Researcher: The target is thioredoxin from Sulfolobales, with this sequence: MKAKKLILVTSESHPSHKAFLKVTEDLSKELNIEKEIKIEDYSFLTDYGEKDDFGMPFLPQLLIQTEDGKIIPVLTQMPFNQKLQPDPEKGKEEALNKIKNIT

The starting binder is a nanobody, numbered sequentially rather than by an antibody scheme: EVKLVESGGGLVQPGGSLRLSCAASGFSIRRFQLAWYRQTPGKQRDLVADITSGGVTNYGDSVKGRFTISRDNTKNTVYLQMNSLKPEDTAVYYCTAARFSESISGEYPVSWGQGTQVTVSS

Predicted structure:
């Protein structure tokens, strides 16, 4: 089972948006796969996304689509550094680990 | 209501081992980045280890290879396995939990425990 495409569901106003974008772009280049950006597509997250503690969709989330058509979240919480700033390098590592465990 | 409680500290000889636990109540750790910090008399807390909600770990240089952070979301607990302890590891150890909020402000709470004393006696 192989990752075919990255799907980022996000909002430009979210404080983690730019960090999620960087992870998505870096992964697309590293894995040599296409990316798709969806803006505020809560319907998509209802169908495929991780849910919060109340069962509701939230964003941003980075998902993969596998070659057999499954859609699986791979990063749903942006890590941060000691200064409490987003850490896209750590986020990329987390997403890669999740992708490797799926494939 | 929201509470972190560290345990497992104590007195140990150099080269010994301890396992610290931090139990959370009043919230789920599932979506939190968790960390251990330590503080010696005289100053600022130093990062010992952290672990993301997805399990990615990071360690302070002085503890790499000796300490292991882990989490068990079903027990709502984060752990620090401390091996090959040295006198310089003597400190009060604190756990923390933090995450980004879903709100547009991006504010996130940082919770701290009360600490557990580790003493490595030469």
């Amino acid at each position: 089972m192989k990752a075919k495409k990255l799907i980022l569901v996000t909002s430009e106003s979210h404080p983690s948006h730019k960090a999620f974008l960087k992870v998505t772009e870096d992964l697309s280049k590293e894995l040599n796969i296409e990316k798709e950006i969806k803006i505020e597509d809560y319907s998509f997250l209802t169908d495929y996304g991780e849910k919060d503690d109340f069962g509701m969709p939230f964003l941003p989330q980075l998902l993969i689509q596998t070659e057999d058509g499954k859609i699986i979240p791979v990063l749903t919480q942006m890590p941060f550094n000691q200064k409490l700033q987003p850490d896209p390098e750590k986020g990329k590592e987390e997403a890669l680990n999740k992708i490797k465990n799926i494939t | 209501e929201v509470k972190l409680v560290e345990s497992g500290g104590g007195l140990v000889q150099p080269g010994g081992s301890l396992r610290l636990s931090c139990a959370a109540s009043g919230f789920s750790i599932r979506r939190f980045q968790l960390a251990w910090y330590r503080q010696t008399p005289g100053k600022q807390r130093d990062l010992v280890a952290d672990i993301t909600s997805g399990g990615v770990t990071n360690y302070g240089d002085s503890v790499k290879g000796r300490f292991t952070i882990s989490r068990d979301n079903t027990k709502n607990t984060v752990y620090l396995q401390m091996n090959s302890l040295k006198p310089e590891d003597t400190a009060v150890y604190y756990c923390t939990a933090a995450r980004f909020s879903e709100s547009i402000s991006g504010e996130y709470p940082v919770s701290w425990g009360q600490g557990t004393q580790v003493t490595v006696s030469s």

What is the site like?

Modeller: The target offers acidic loop residues at Glu50 and Asp53, a hydrophobic stretch around Phe80, and a helix bearing Lys90, Glu93 and Glu94. All structures and binding effects here are predictions, not measurements.

Researcher: Arg31 in the binder's CDR1 rests against target Phe58 and Gln77. Does p.Arg31Gly make a better binder?

Modeller: No, it is predicted to be far poorer. The variant has no reliable placement on the target. Glycine removes the packing side chain and may loosen the loop. The start remains the baseline, our best design so far.

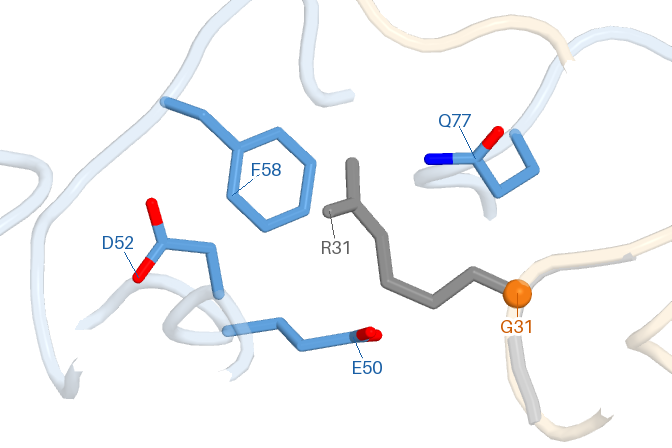
The p.Arg31Gly variant overlaid on the earlier pose, with the old side chain gray, the new residue orange, and target Glu50, Asp52, Phe58 and Gln77 blue. Here and below, any dashes link polar atoms that lie close in one sampled model; some don't hold up in repeat predictions, and the text doesn't count them.

Researcher: CDR3's Phe100 lies against target Phe80 and Pro86. Does p.Phe100Met compromise recognition?

Modeller: No, predicted recognition is about the same. Methionine keeps the Phe80 contact, so another hydrophobic side chain apparently serves. Elsewhere, binder Val110 meets target Leu84, while binder Arg30 loses a hydrogen bond to target Lys51's backbone. Phenylalanine stays.

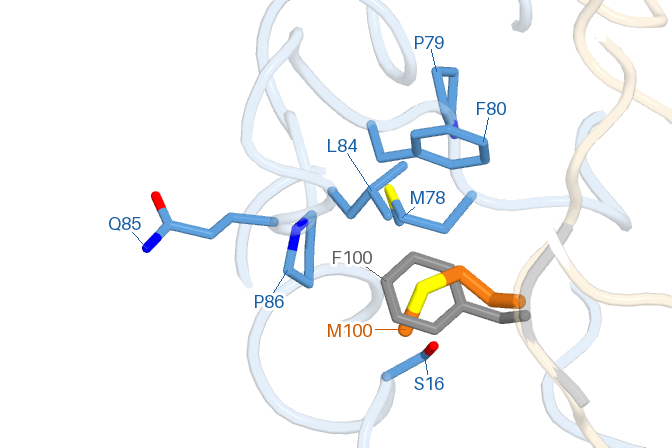
The p.Phe100Met change beside target Met78, Phe80, Leu84 and Pro86.

Researcher: In CDR3, Arg99 grazes target Gln77 and Phe80, and Tyr108 leans on Phe80. Do p.Arg99Trp and p.Tyr108Phe together disrupt association?

Modeller: Yes, modelled association suffers, and no dependable pose emerges. Added bulk, a lost charge or the missing hydroxyl could be responsible, but the two changes cannot be separated.

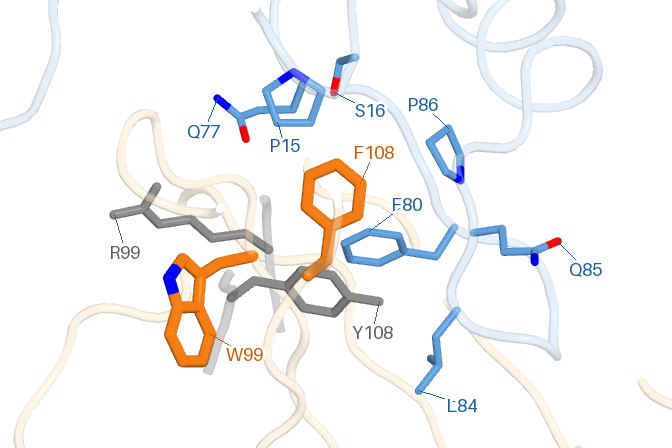
The p.Arg99Trp and p.Tyr108Phe changes with target Gln77, Phe80 and Leu84.

Researcher: CDR2's Asn58 only brushes target Lys90. Does p.Asn58Thr weaken the interaction?

Modeller: No, the computed interaction tightens. Threonine hydrogen-bonds to Lys90, probably because its hydroxyl is better placed than the amide to meet the lysine. Binder Val110 also gains contact with target Leu84. This variant becomes the baseline.

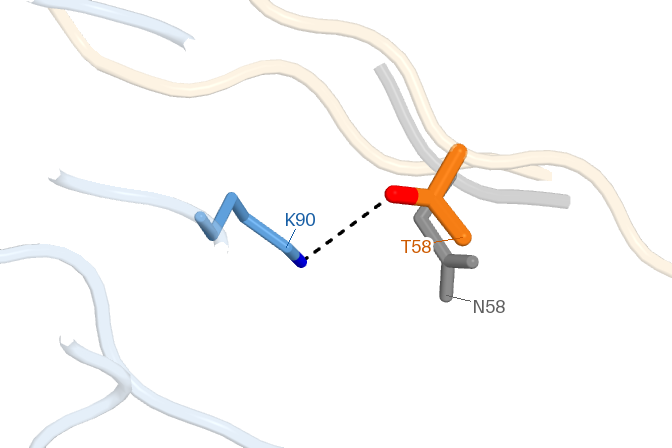
The p.Asn58Thr change beside target Lys90.

Researcher: CDR1's Arg30 forms salt bridges with target Glu50 and Asp53, while CDR3's Glu102 skims target His14 and Phe58. If built, would a variant with p.Arg30Trp and p.Glu102Met beat the baseline?

Modeller: Probably not; it is expected to fall far short. Its placement is uncertain. Tryptophan cannot replace those salt bridges, a plausible cause, though the methionine may contribute.

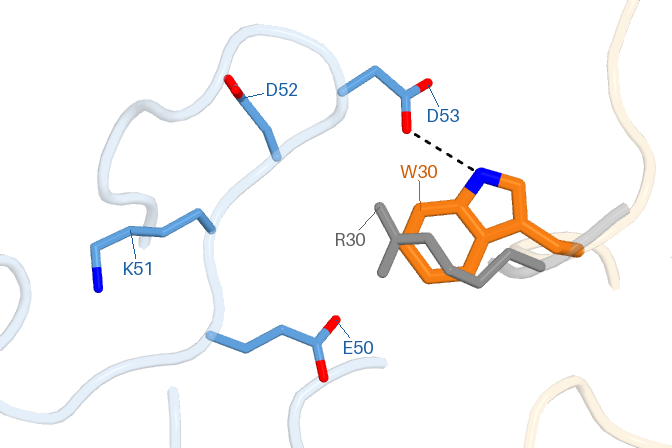
The p.Arg30Trp change with target Glu50, Lys51, Asp52 and Asp53.

Researcher: CDR3's Ala98 touches target Phe80. Is the p.Ala98Val version a better binder?

Modeller: No, they are predicted to be on par. Valine touches the same residue, suggesting room for a slightly larger side chain but little reward. Alanine stays.

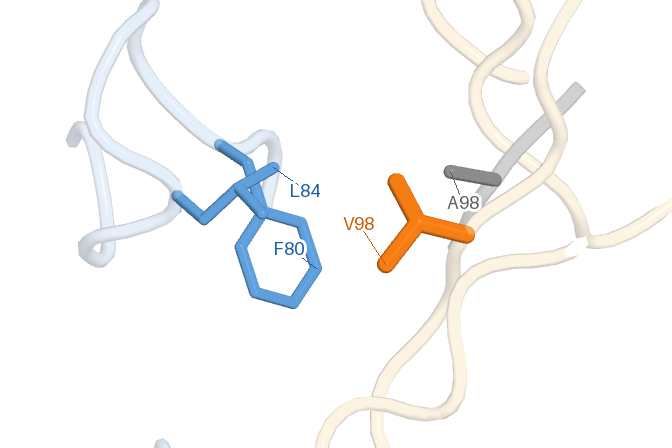
The p.Ala98Val change near target Phe80 and Leu84.

Researcher: CDR2's Val56 sits against target Glu93 and Glu94. Does p.Val56Glu compromise recognition?

Modeller: Yes, predicted recognition is severely compromised. No trustworthy pose results, but a negative charge beside two glutamates would likely be repelled.

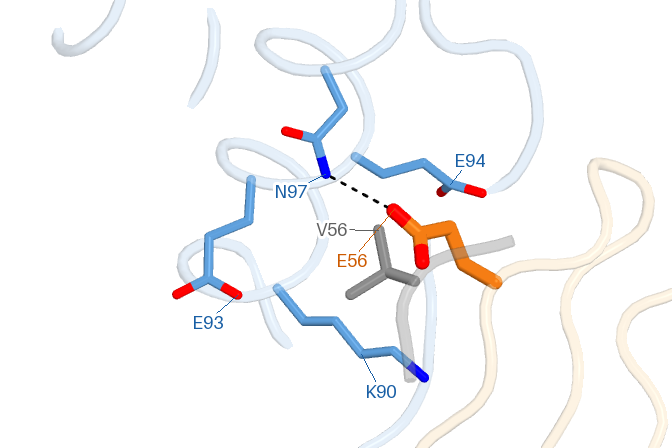
The p.Val56Glu change with target Lys90, Glu93, Glu94 and Asn97.

Researcher: Binder Val56 has those same neighbours, and binder Phe100 now rests on target Pro86. Do p.Val56Thr and p.Phe100Trp disrupt association?

Modeller: No, computed association is essentially unchanged. Threonine contacts target Lys90, Glu93 and Glu94, hydrogen-bonding to the last. Tryptophan spreads across target His14, Pro15, Ser16, Met78, Phe80 and Pro86 and bonds to Met78's backbone. Binder Tyr108 also bonds to target Leu84's backbone. The added contacts don't explain the level result, and neither change is kept.

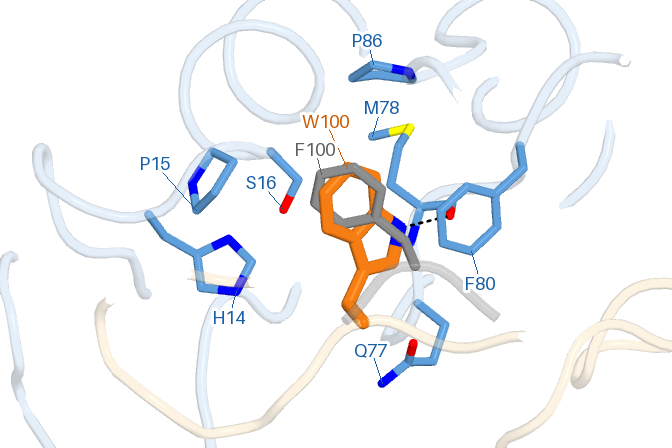
The p.Phe100Trp change among target His14, Pro15, Ser16, Met78, Phe80 and Pro86.

Researcher: CDR3's Ile104 has no lasting target contact in the baseline. Does p.Ile104Pro weaken the interaction?

Modeller: No, the interaction is predicted to tighten. Proline makes no lasting contact either, and binder Val110 loses its contact with target Leu84, so contacts offer no explanation. Proline's ring may restrict the loop to a useful shape. It joins Thr58 in the baseline.

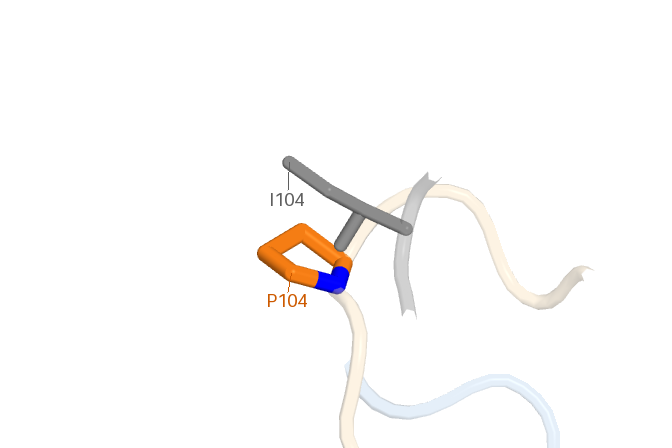
The p.Ile104Pro change, with no target residue close enough to draw.

Researcher: Binder Arg30 pairs with target Glu50 and Asp53 and hydrogen-bonds to target Lys51's backbone. Would a p.Arg30Asp variant beat the baseline?

Modeller: Probably not; it is expected to fall short. Aspartate holds no stable contact, as might be expected of an acid facing acids. Binder Arg31 picks up a salt bridge to target Asp53, perhaps partly compensating, but leaves target Phe58.

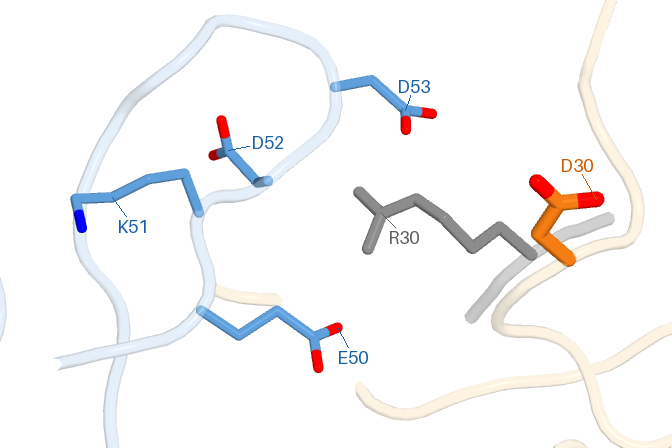
The p.Arg30Asp change with target Glu50, Lys51, Asp52 and Asp53.

Researcher: CDR1's Ser28 just reaches target Asp53. Does p.Ser28Asn give a better binder?

Modeller: No, modelled binding is on par. Asparagine makes no consistent contact, suggesting that this peripheral position contributes little. Serine stays.

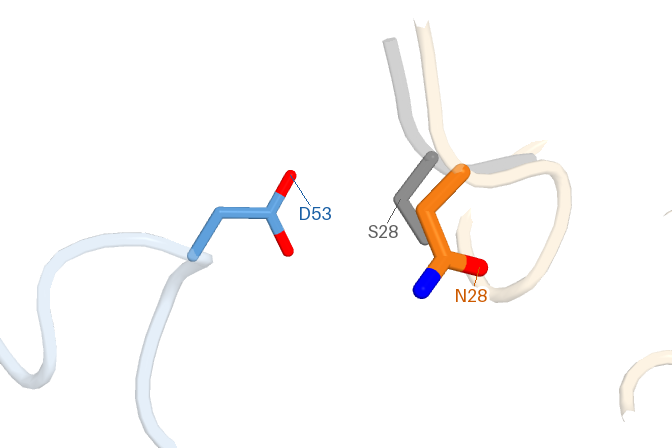
The p.Ser28Asn change near target Asp53.

Researcher: The backbone of CDR3's Ser101 hydrogen-bonds to target His14. Does p.Ser101Tyr compromise recognition?

Modeller: Yes, predicted recognition drops sharply. The bond disappears, and tyrosine finds no stable partner. Since the bond comes from the backbone, the bulky ring may act by shifting the loop.

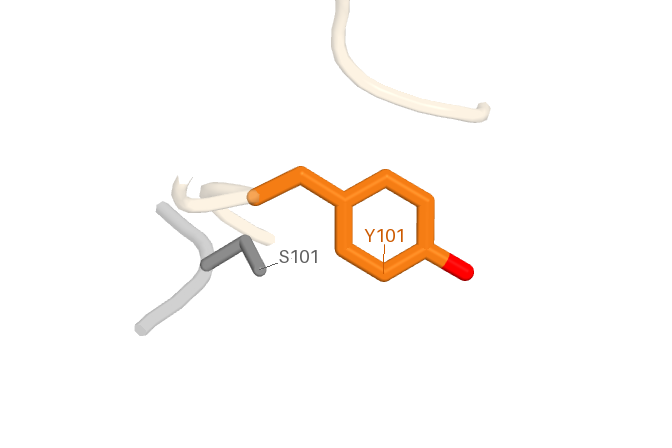
The p.Ser101Tyr change, with no target residue within drawing range.

Researcher: From that same serine, bonded to target His14, does p.Ser101Asn disrupt association?

Modeller: Yes, computed association is disrupted, though less than with tyrosine. Asparagine merely brushes His14, and renewed contact between binder Val110 and target Leu84 does not make up the loss. Both substitutions suggest that this loop position prefers a small residue.

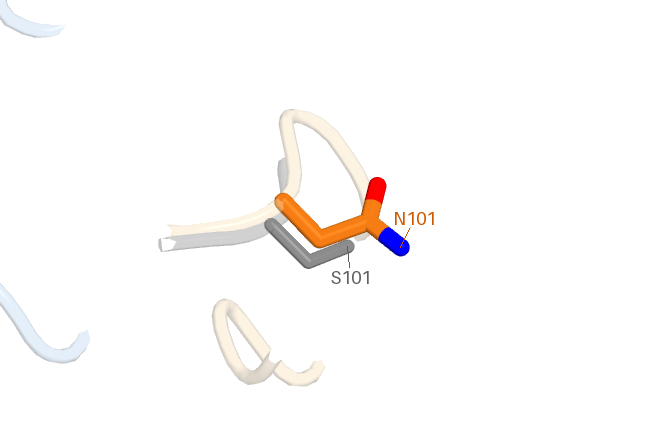
The p.Ser101Asn change, with no target residue near enough to show.

Researcher: In CDR3, Tyr108 now lies against target Leu84, and Pro109 has no regular contact. Do p.Tyr108Lys and p.Pro109Glu weaken the interaction?

Modeller: No, the predicted interaction tightens greatly. Lysine lies against target Phe80 and hydrogen-bonds to Leu84's backbone, which suits a long hydrocarbon stem with an amine tip. Glutamate makes no regular contact. Elsewhere, binder Arg31 gains a salt bridge to target Asp53, framework Tyr37 bonds to target Gln82's backbone, and binder Arg99 meets target Gln77. Removing proline may let the loop settle differently, but neither change can take sole credit. Both enter the baseline.

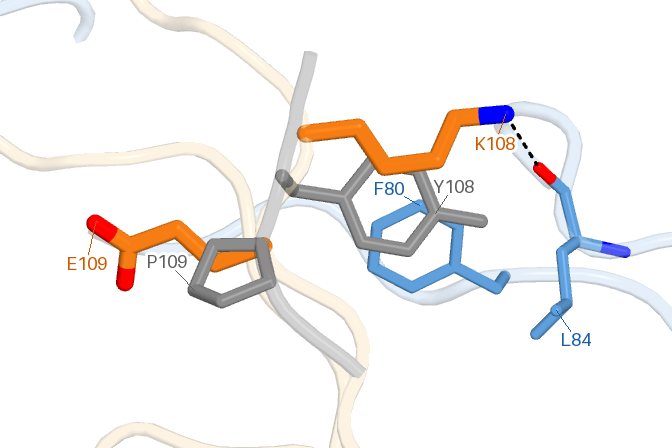
The p.Tyr108Lys and p.Pro109Glu changes with target Phe80 and Leu84.

Researcher: In CDR2, Thr52 contacts target Pro79 and Lys90, and both it and binder Gly54's backbone hydrogen-bond to target Glu94. Would a variant with p.Thr52Asn and p.Gly54Ile beat the baseline?

Modeller: Probably not; predicted binding is far weaker. Asparagine still bonds to Glu94 and both new residues touch it, but the other threonine contacts and the backbone bond vanish. Binder Ser53 also loses its bond to Glu94, and binder Val56 leaves target Lys90 and Glu93. The larger residues may displace this turn from the helix, with their shares unknown.

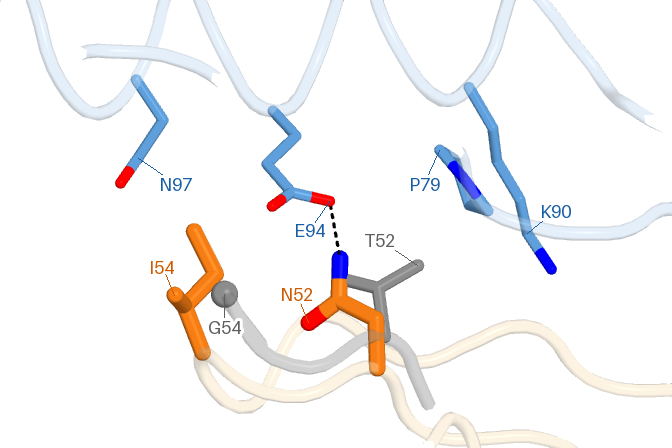
The p.Thr52Asn and p.Gly54Ile changes with target Pro79, Lys90, Glu94 and Asn97.

Researcher: Binder Thr58 hydrogen-bonds to target Lys90. Is the p.Thr58Ser version better?

Modeller: No, the predictions put them level. Serine keeps the bond, suggesting that the hydroxyl matters more than threonine's methyl group. Threonine stays.

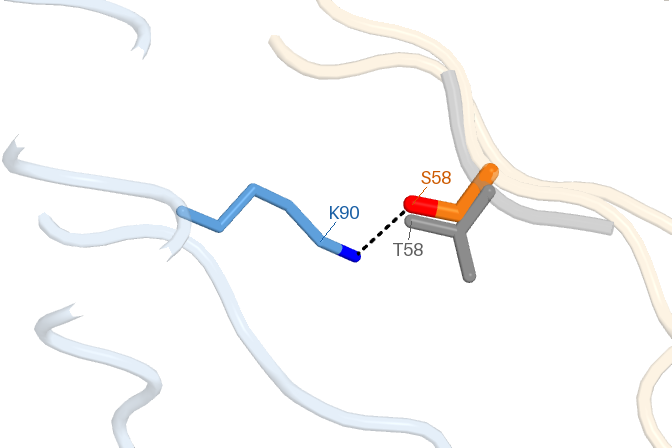
The p.Thr58Ser change beside target Lys90.

Researcher: Which design ranks highest overall?

Modeller: The one carrying p.Asn58Thr, p.Ile104Pro, p.Tyr108Lys and p.Pro109Glu, predicted to bind far better than the start: EVKLVESGGGLVQPGGSLRLSCAASGFSIRRFQLAWYRQTPGKQRDLVADITSGGVTTYGDSVKGRFTISRDNTKNTVYLQMNSLKPEDTAVYYCTAARFSESPSGEKEVSWGQGTQVTVSS

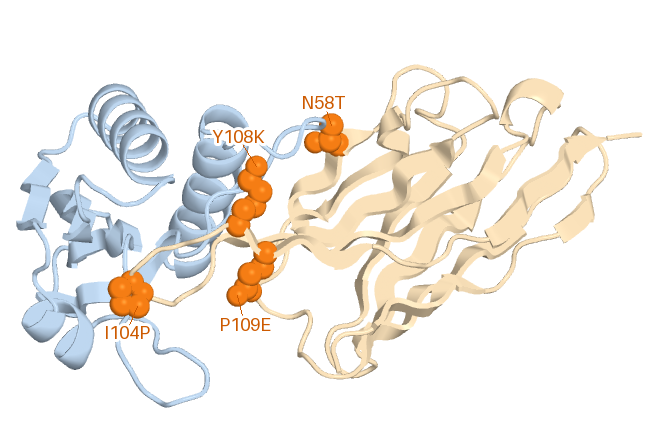
The final complex, with the target pale blue, the binder pale orange and side chains differing from the start as orange spheres.

Researcher: What does this target want from a binder?

Modeller: The predictions favor arginines at binder positions 30 and 31, facing the target's acidic loop. Against its helix, they favor a compact CDR2, with Thr52, Ser53 and Gly54 bonding to target Glu94, and Asp50 and a hydroxyl at 58 meeting target Lys90.

Target Phe80 is covered by binder Gln33, a small hydrophobic residue at 98, a larger one at 100, and Lys108, favored together with Glu109. CDR3 also fares best with Ser101 and Pro104, possibly through loop shape.

In the binder, the predictions argue against acids at 30 or 56, glycine at 31, larger residues at 101, and enlarging 52 and 54 together. Tryptophan at 30 or 99 is also suspect, though each appears only alongside another change.